# Refining a minibinder against a DUF2190 protein

The target is a DUF2190 domain-containing protein from a Candidatus Pacearchaeota archaeon.

Target sequence: MPTIIYPPGGGGGGGSTASAVILSLTAGETIAVGDVVRLQLTAEGTAGRVLKAQANTPTDGNVVGVATTTAAADGDPVSVQVGGLPAIQFGASLAATSNGVPVYLDPTTSGRATLTAPNAVGQVVVHLGYLVGATGATPTPTVLWTLERIADL

Starting binder: MSEEELRELAREVAERAKEKGFNTVEVEFEEDGTVYISFYNEDGEFIAEFALSDKEELEEFVELVAEAESIEELIRMHMRQLLRAMRRL

Predicted structure:
């Protein structure tokens, strides 16, 4: 395939909202705002697309970031936040008294975070960051994103 | 940085991507100095777009393209580079 280089304004990329902490990627499945995502591997299909992450296996736990836009299907664009204060899906609202505690990738439900560190053989412990924006009113509080894979269990 | 310097670095990204077997690369320059680099797979489908705000980021990105063995590795390497940069601020 020939490589095409454009002067400013000539390319097809989005980029008007792109920033150092937001990547413009492509979804490999349905993704909702706040889902924690990982990269699809070549063996899984179209390499470089994003799928919901989950701490149930080492592969599913290889987090890249948090979706900030919706993707309805495989092949749809999705914006992924890789730093700062993403709003992350917990599946339940969290009390403000929980602010400041560690946040982990959930091993049970794909795309979610949890306050309970995974503890079963075969799971992975992925520290996503620290809870900041819990109010008791939203299942998607902000988290100070520090991302670190602590252990494979 | 000069437009000529940016164009030469962007050309190098495209050349290194081709050598690594990455399919299509598009480069877009904005008046504020931002460079957008988009990668497509062998089927012509969009995979990722990278926004590089200055010459230093673009130079680093050229090295990442040379080091990566796949587009998913390139995305992960860039994500980690961004995360490290944020922690230093």
């Amino acid at each position: 395939m020939p490589t095409i280089i454009y002067p400013p304004g000539g390319g097809g990329g989005g980029g008007s909202t792109a920033s150092a902490v937001i990547l413009s990627l492509t979804a490999g499945e349905t993704i909702a705002v706040g889902d924690v995502v990982r990269l699809q591997l070549t063996a899984e299909g179209t390499a470089g697309r994003v799928l919901k992450a989950q701490a149930n296996t080492p592969t599913d736990g290889n987090v890249v970031g948090v979706a900030t836009t919706t993707a309805a299907a495989d092949g749809d664009p999705v914006s992924v936040q890789v730093g700062g204060l993403p709003a992350i899906q917990f599946g339940a609202s969290l009390a403000a008294t929980s602010n400041g505690v560690p946040v982990y990738l959930d091993p049970t439900t794909s795309g979610r975070a949890t306050l309970t560190a995974p503890n079963a053989v075969g799971q992975v412990v992925v520290h996503l960051g620290y809870l900041v924006g819990a109010t008791g009113a939203t299942p998607t509080p902000t988290v100070l994103w520090t991302l670190e894979r602590i252990a494979d269990l | 940085m000069s437009e000529e310097e940016l164009r030469e670095l962007a050309r190098e990204v495209a050349e290194r991507a081709k050598e690594k077997g990455f399919n299509t690369v598009e480069v877009e320059f904005e008046e504020d100095g931002t460079v957008y680099i988009s990668f497509y797979n062998e089927d012509g489908e969009f995979i990722a777009e990278f926004a590089l705000s200055d010459k230093e980021e673009l130079e680093e990105f050229v090295e990442l393209v040379a080091e990566a063995e796949s587009i998913e590795e390139l995305i992960r390497m860039h994500m980690r580079q961004l995360l490290r940069a944020m922690r230093r601020l």

All structures and outcomes here are computed predictions, plausible but unverified by experiment.

## The binder's third and first helices

R76N, in the binder's third helix, is expected to reduce affinity. The arginine lies against target L39, whereas with asparagine the model finds no reliable placement for the binder. The shorter, neutral side chain probably lacks the reach this position needs.

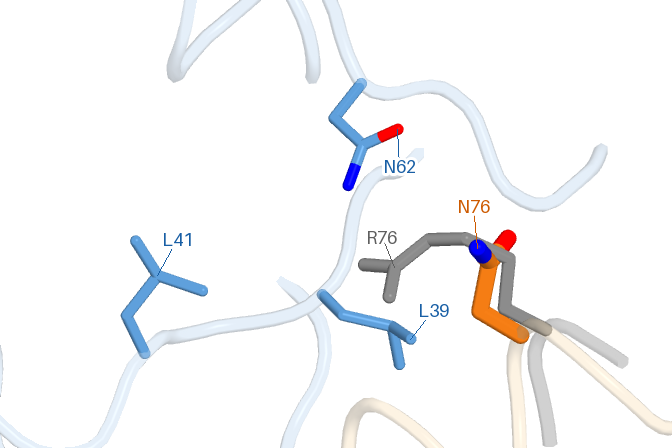
R76N near target L39, L41 and N62, with the old side chain gray, the new one orange and target residues blue. Throughout, dashed lines are the polar contacts of just the one model drawn; only those that persist from model to model count as bonds in the text.

E72W, one turn earlier, is disfavored by the calculation. The glutamate rests on target L39 and hydrogen bonds to target T42. With tryptophan the docking becomes uncertain, perhaps because a bulky, uncharged ring is a poor substitute for a flexible acid.

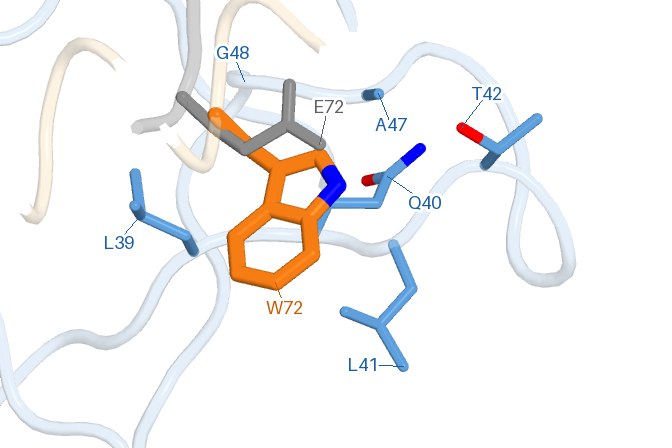
E72W among target L39, L41, T42 and A47.

A10V, in the first helix, leaves predicted affinity about the same. The alanine only grazes target I5 and the valine makes no lasting contact, so the extra hydrophobic surface seems to go unused.

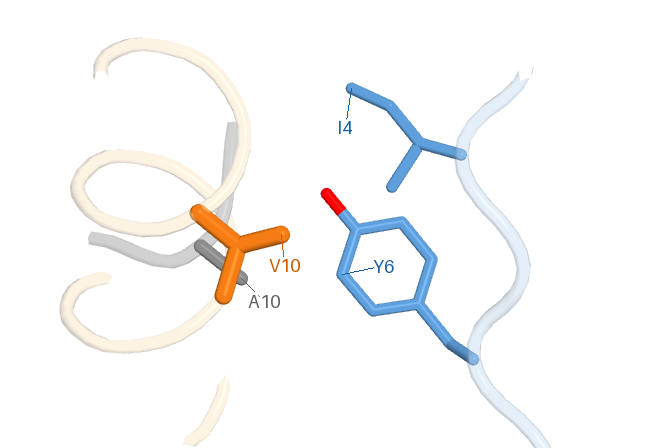
A10V beside target I4 and Y6.

Back on the third helix, E72D is expected to hurt. Aspartate keeps the charge but is one methylene shorter, and the complex is no longer modelled convincingly. Reaching target L39 and T42 may take glutamate's full length.

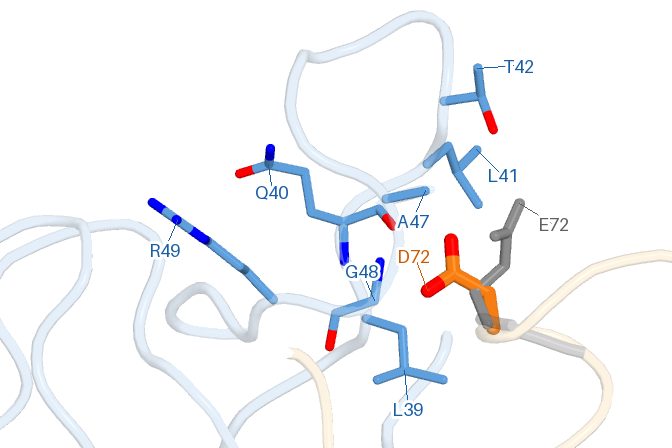
E72D laid onto the earlier design's pose, near target L39, T42 and R49.

The calculation disfavors I75P. The isoleucine sits against target L25, L39 and G48, a good nonpolar match, while the proline variant has no dependable binding mode. Proline gives up much of that side chain and lacks a backbone NH, so it could damage both the packing and the third helix.

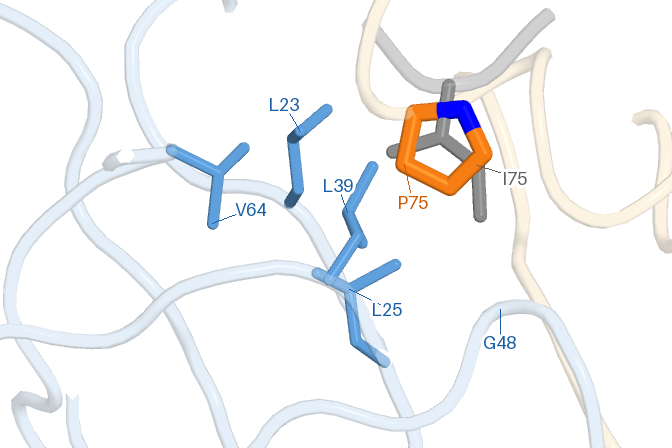
I75P superposed on the earlier design's pose, with target L25, L39 and G48.

I71T, in the same helix, is expected to reduce affinity. The isoleucine leans on target A47, and with threonine the binder's position is unclear. A smaller, more polar side chain plausibly makes a poorer neighbor for that alanine's methyl group.

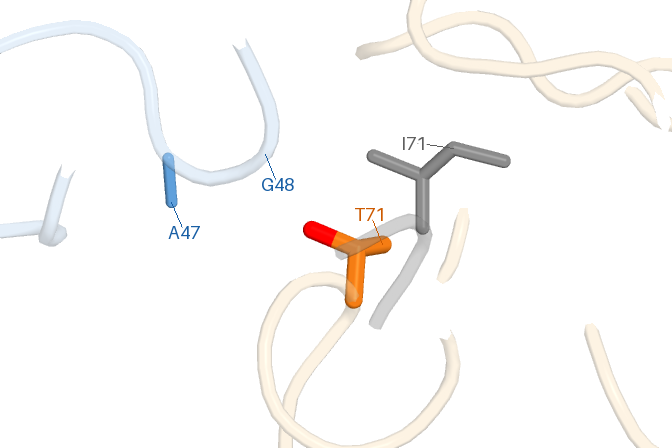
I71T next to target A47 and G48.

E72L is expected to hurt. Leucine could in principle pack against target L39, but its side chain cannot hydrogen bond to target T42, and no well-defined complex emerges. Hydrophobicity alone appears insufficient here.

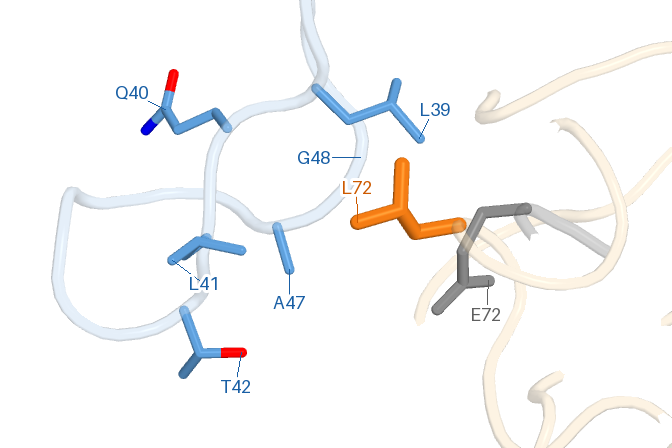
E72L with target L39, L41 and T42.

L83F, farther along the third helix, is disfavored by the calculation. The leucine only brushes target V82, W145, T146 and L147, yet phenylalanine leaves the docking in doubt. Light contact may not mean there is room for a rigid ring. The starting design remains the running best.

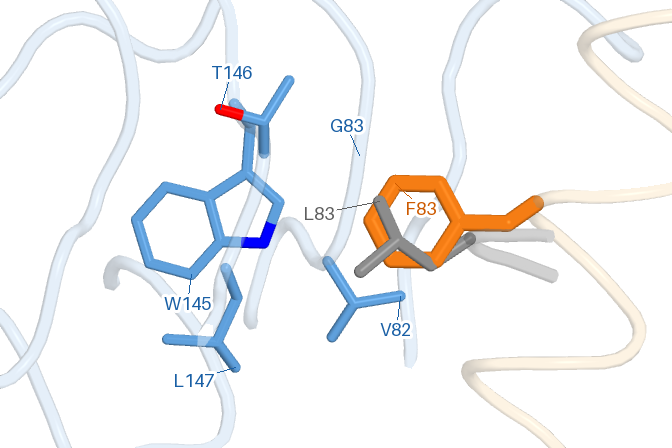
L83F near target V82, W145, T146 and L147.

## The loop before the binder's first strand

N23G is expected to enhance affinity greatly, and becomes the running best. Neither residue at this loop position makes a persistent target contact. Next door, however, binder T24 now packs against target M1 and hydrogen bonds to its backbone. Binder E3 also meets target P8, while binder R76 leaves target L39. The benefit looks indirect: glycine may permit a backbone conformation that presents the first strand better to the target's N-terminus.

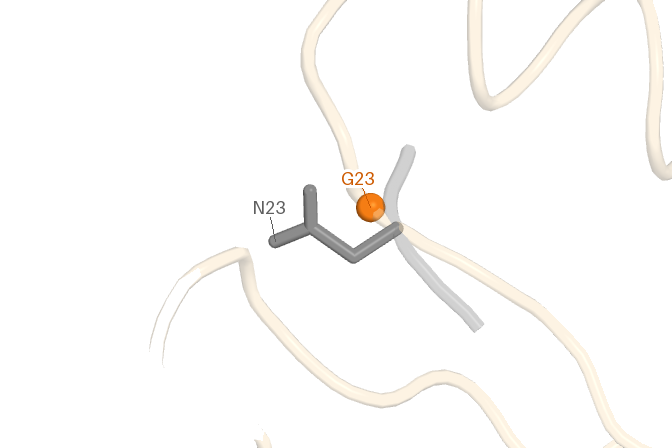
N23G, with no target residue close enough to be drawn.

## Along the binder's helices

On that background, M79V in the third helix is strongly favored by the calculation and is carried forward. Methionine contacts target V64 and V82, and valine keeps only the latter. The binder shifts, bringing its L82 onto target V21 and giving up the new contacts of its E3 and T24. A compact hydrophobe may let the helix seat better, although the contacts alone do not explain so large a gain.

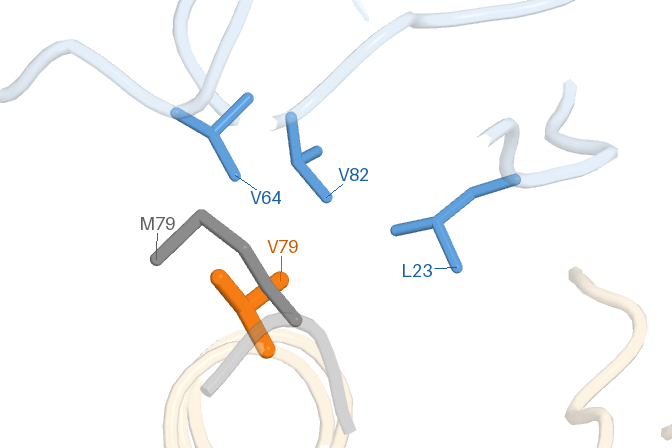
M79V among target L23, V64 and V82.

E72D, now tried on N23G+M79V, is expected to reduce affinity. Both acids lie against target L39 and L41, but the pose moves: binder I71 gains contact with target A47, and binder L82 loses target V21. The shorter side chain may keep its partners at the cost of a poorer fit elsewhere.

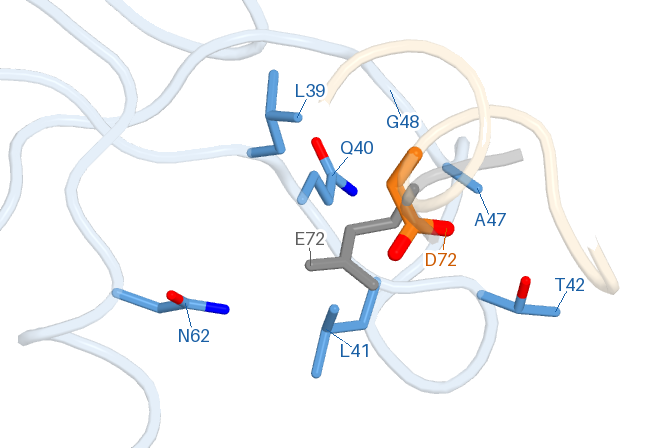
E72D beside target L39, L41, A47 and N62.

With A10P, the calculation shows no real preference. Neither alanine nor proline engages the target steadily, though the binder repositions. Proline usually strains a helix, so I would not read this tolerance as a general rule.

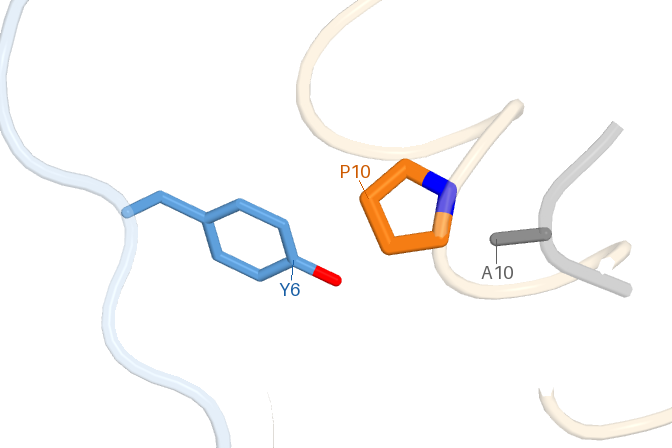
A10P near target Y6.

I71M is expected to help, and joins the running best. Both side chains merely skim target A47 and G48, so the contacts offer no clear explanation. The pose does adjust, and a flexible, nonpolar methionine may accommodate this edge of the interface better than isoleucine.

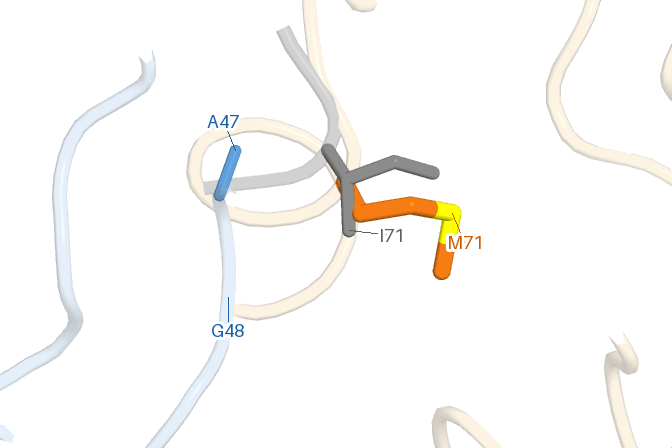
I71M alongside target A47 and G48.

R76N, made on N23G+I71M+M79V, is expected to reduce affinity sharply. By now the arginine packs against target N62 and hydrogen bonds to the backbone of target N62 and V63. Asparagine manages only a glancing contact with target L39. As the binder moves, its E72 gains hydrogen bonds to target T42 but loses target A47, and its M86 meets target G83. Those gains apparently cannot replace a long donor that reaches the target's backbone.

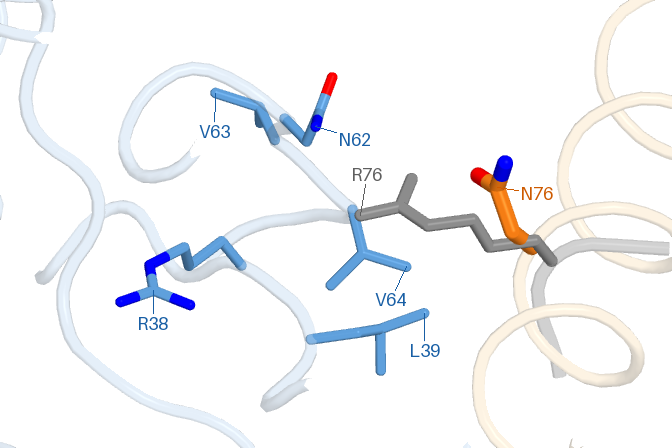
R76N with target L39, N62 and V63.

The calculation strongly disfavors E72Q. Glutamate contacts target L39, L41 and A47, and glutamine retains the two leucines. In the altered pose, binder M71 takes over target A47 and binder R76 touches target L39. Since glutamine is almost the same size as glutamate, I suspect the charge matters, although no salt bridge is seen here to account for it.

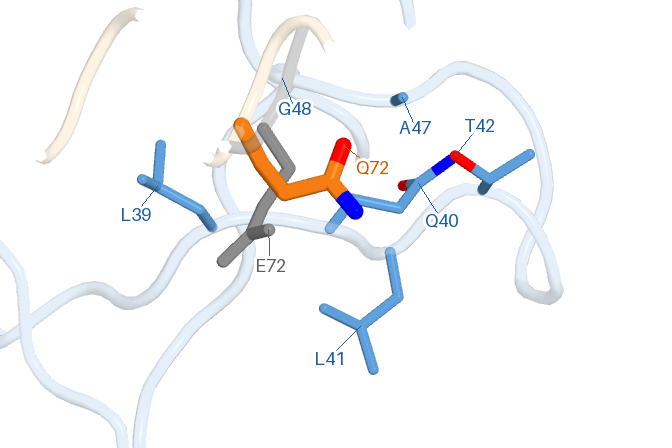
E72Q among target L39, L41 and A47.

## The binder's third strand

E49D is expected neither to help nor to hurt, and is not kept. Both residues make the same backbone-to-backbone hydrogen bond with target S24. Aspartate adds a hydrogen bond to target S16 and packs against both serines, while binder L6, E26 and Y36 pick up target P8, M1 and S16, respectively. The backbone pairing may be what counts here, since the added contacts bring no clear predicted benefit.

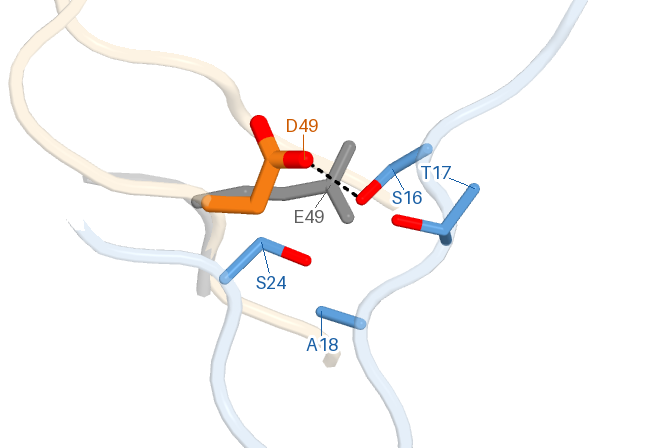
E49D near target S16, T17, A18 and S24.

## The whole interface

The best design overall carries N23G+I71M+M79V. It is strongly favored over the start, and its interface is predicted with confidence.

Final binder: MSEEELRELAREVAERAKEKGFGTVEVEFEEDGTVYISFYNEDGEFIAEFALSDKEELEEFVELVAEAESMEELIRMHVRQLLRAMRRL

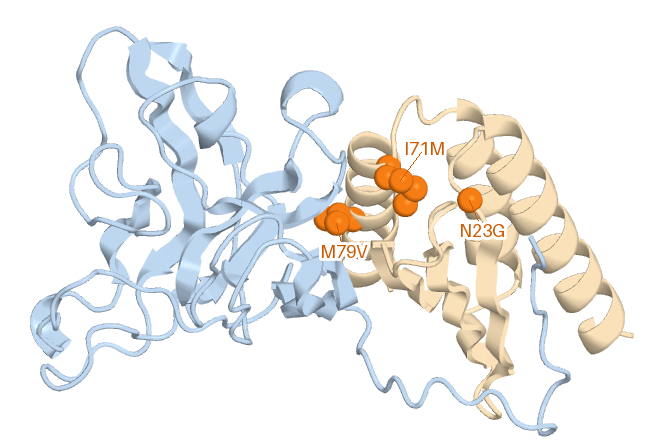
The whole final complex, with the target pale blue, the binder pale orange and the side chains that differ from the start as orange spheres.

The predictions favor a binder that combines backbone pairing with a well-seated helix. Binder V25 and V27 pair with the target's N-terminal segment at I4 and Y6, and binder E49 pairs with target S24. Nearby, binder F46 covers target S24 and L25, and binder E45 forms a salt bridge with target R49. Of these binder positions only 49 is varied, and it accepts either acid.

On the binder's third helix, the calculation prefers glutamate at 72, against target L39, L41 and A47; isoleucine at 75, on the nonpolar patch of target L25, L39 and G48; and arginine at 76, reaching the backbone of target N62 and V63. It also favors a compact valine at 79, a flexible methionine at 71 and, off the contact surface, glycine at loop position 23.

The changes to avoid, by these predictions, are shortening or neutralizing binder E72, trading R76 for a short amide, and placing threonine at 71, proline at 75 or phenylalanine at 83. The favored changes leave the side chains at 72, 75 and 76 intact and seem to work by adjusting how the binder sits on the target.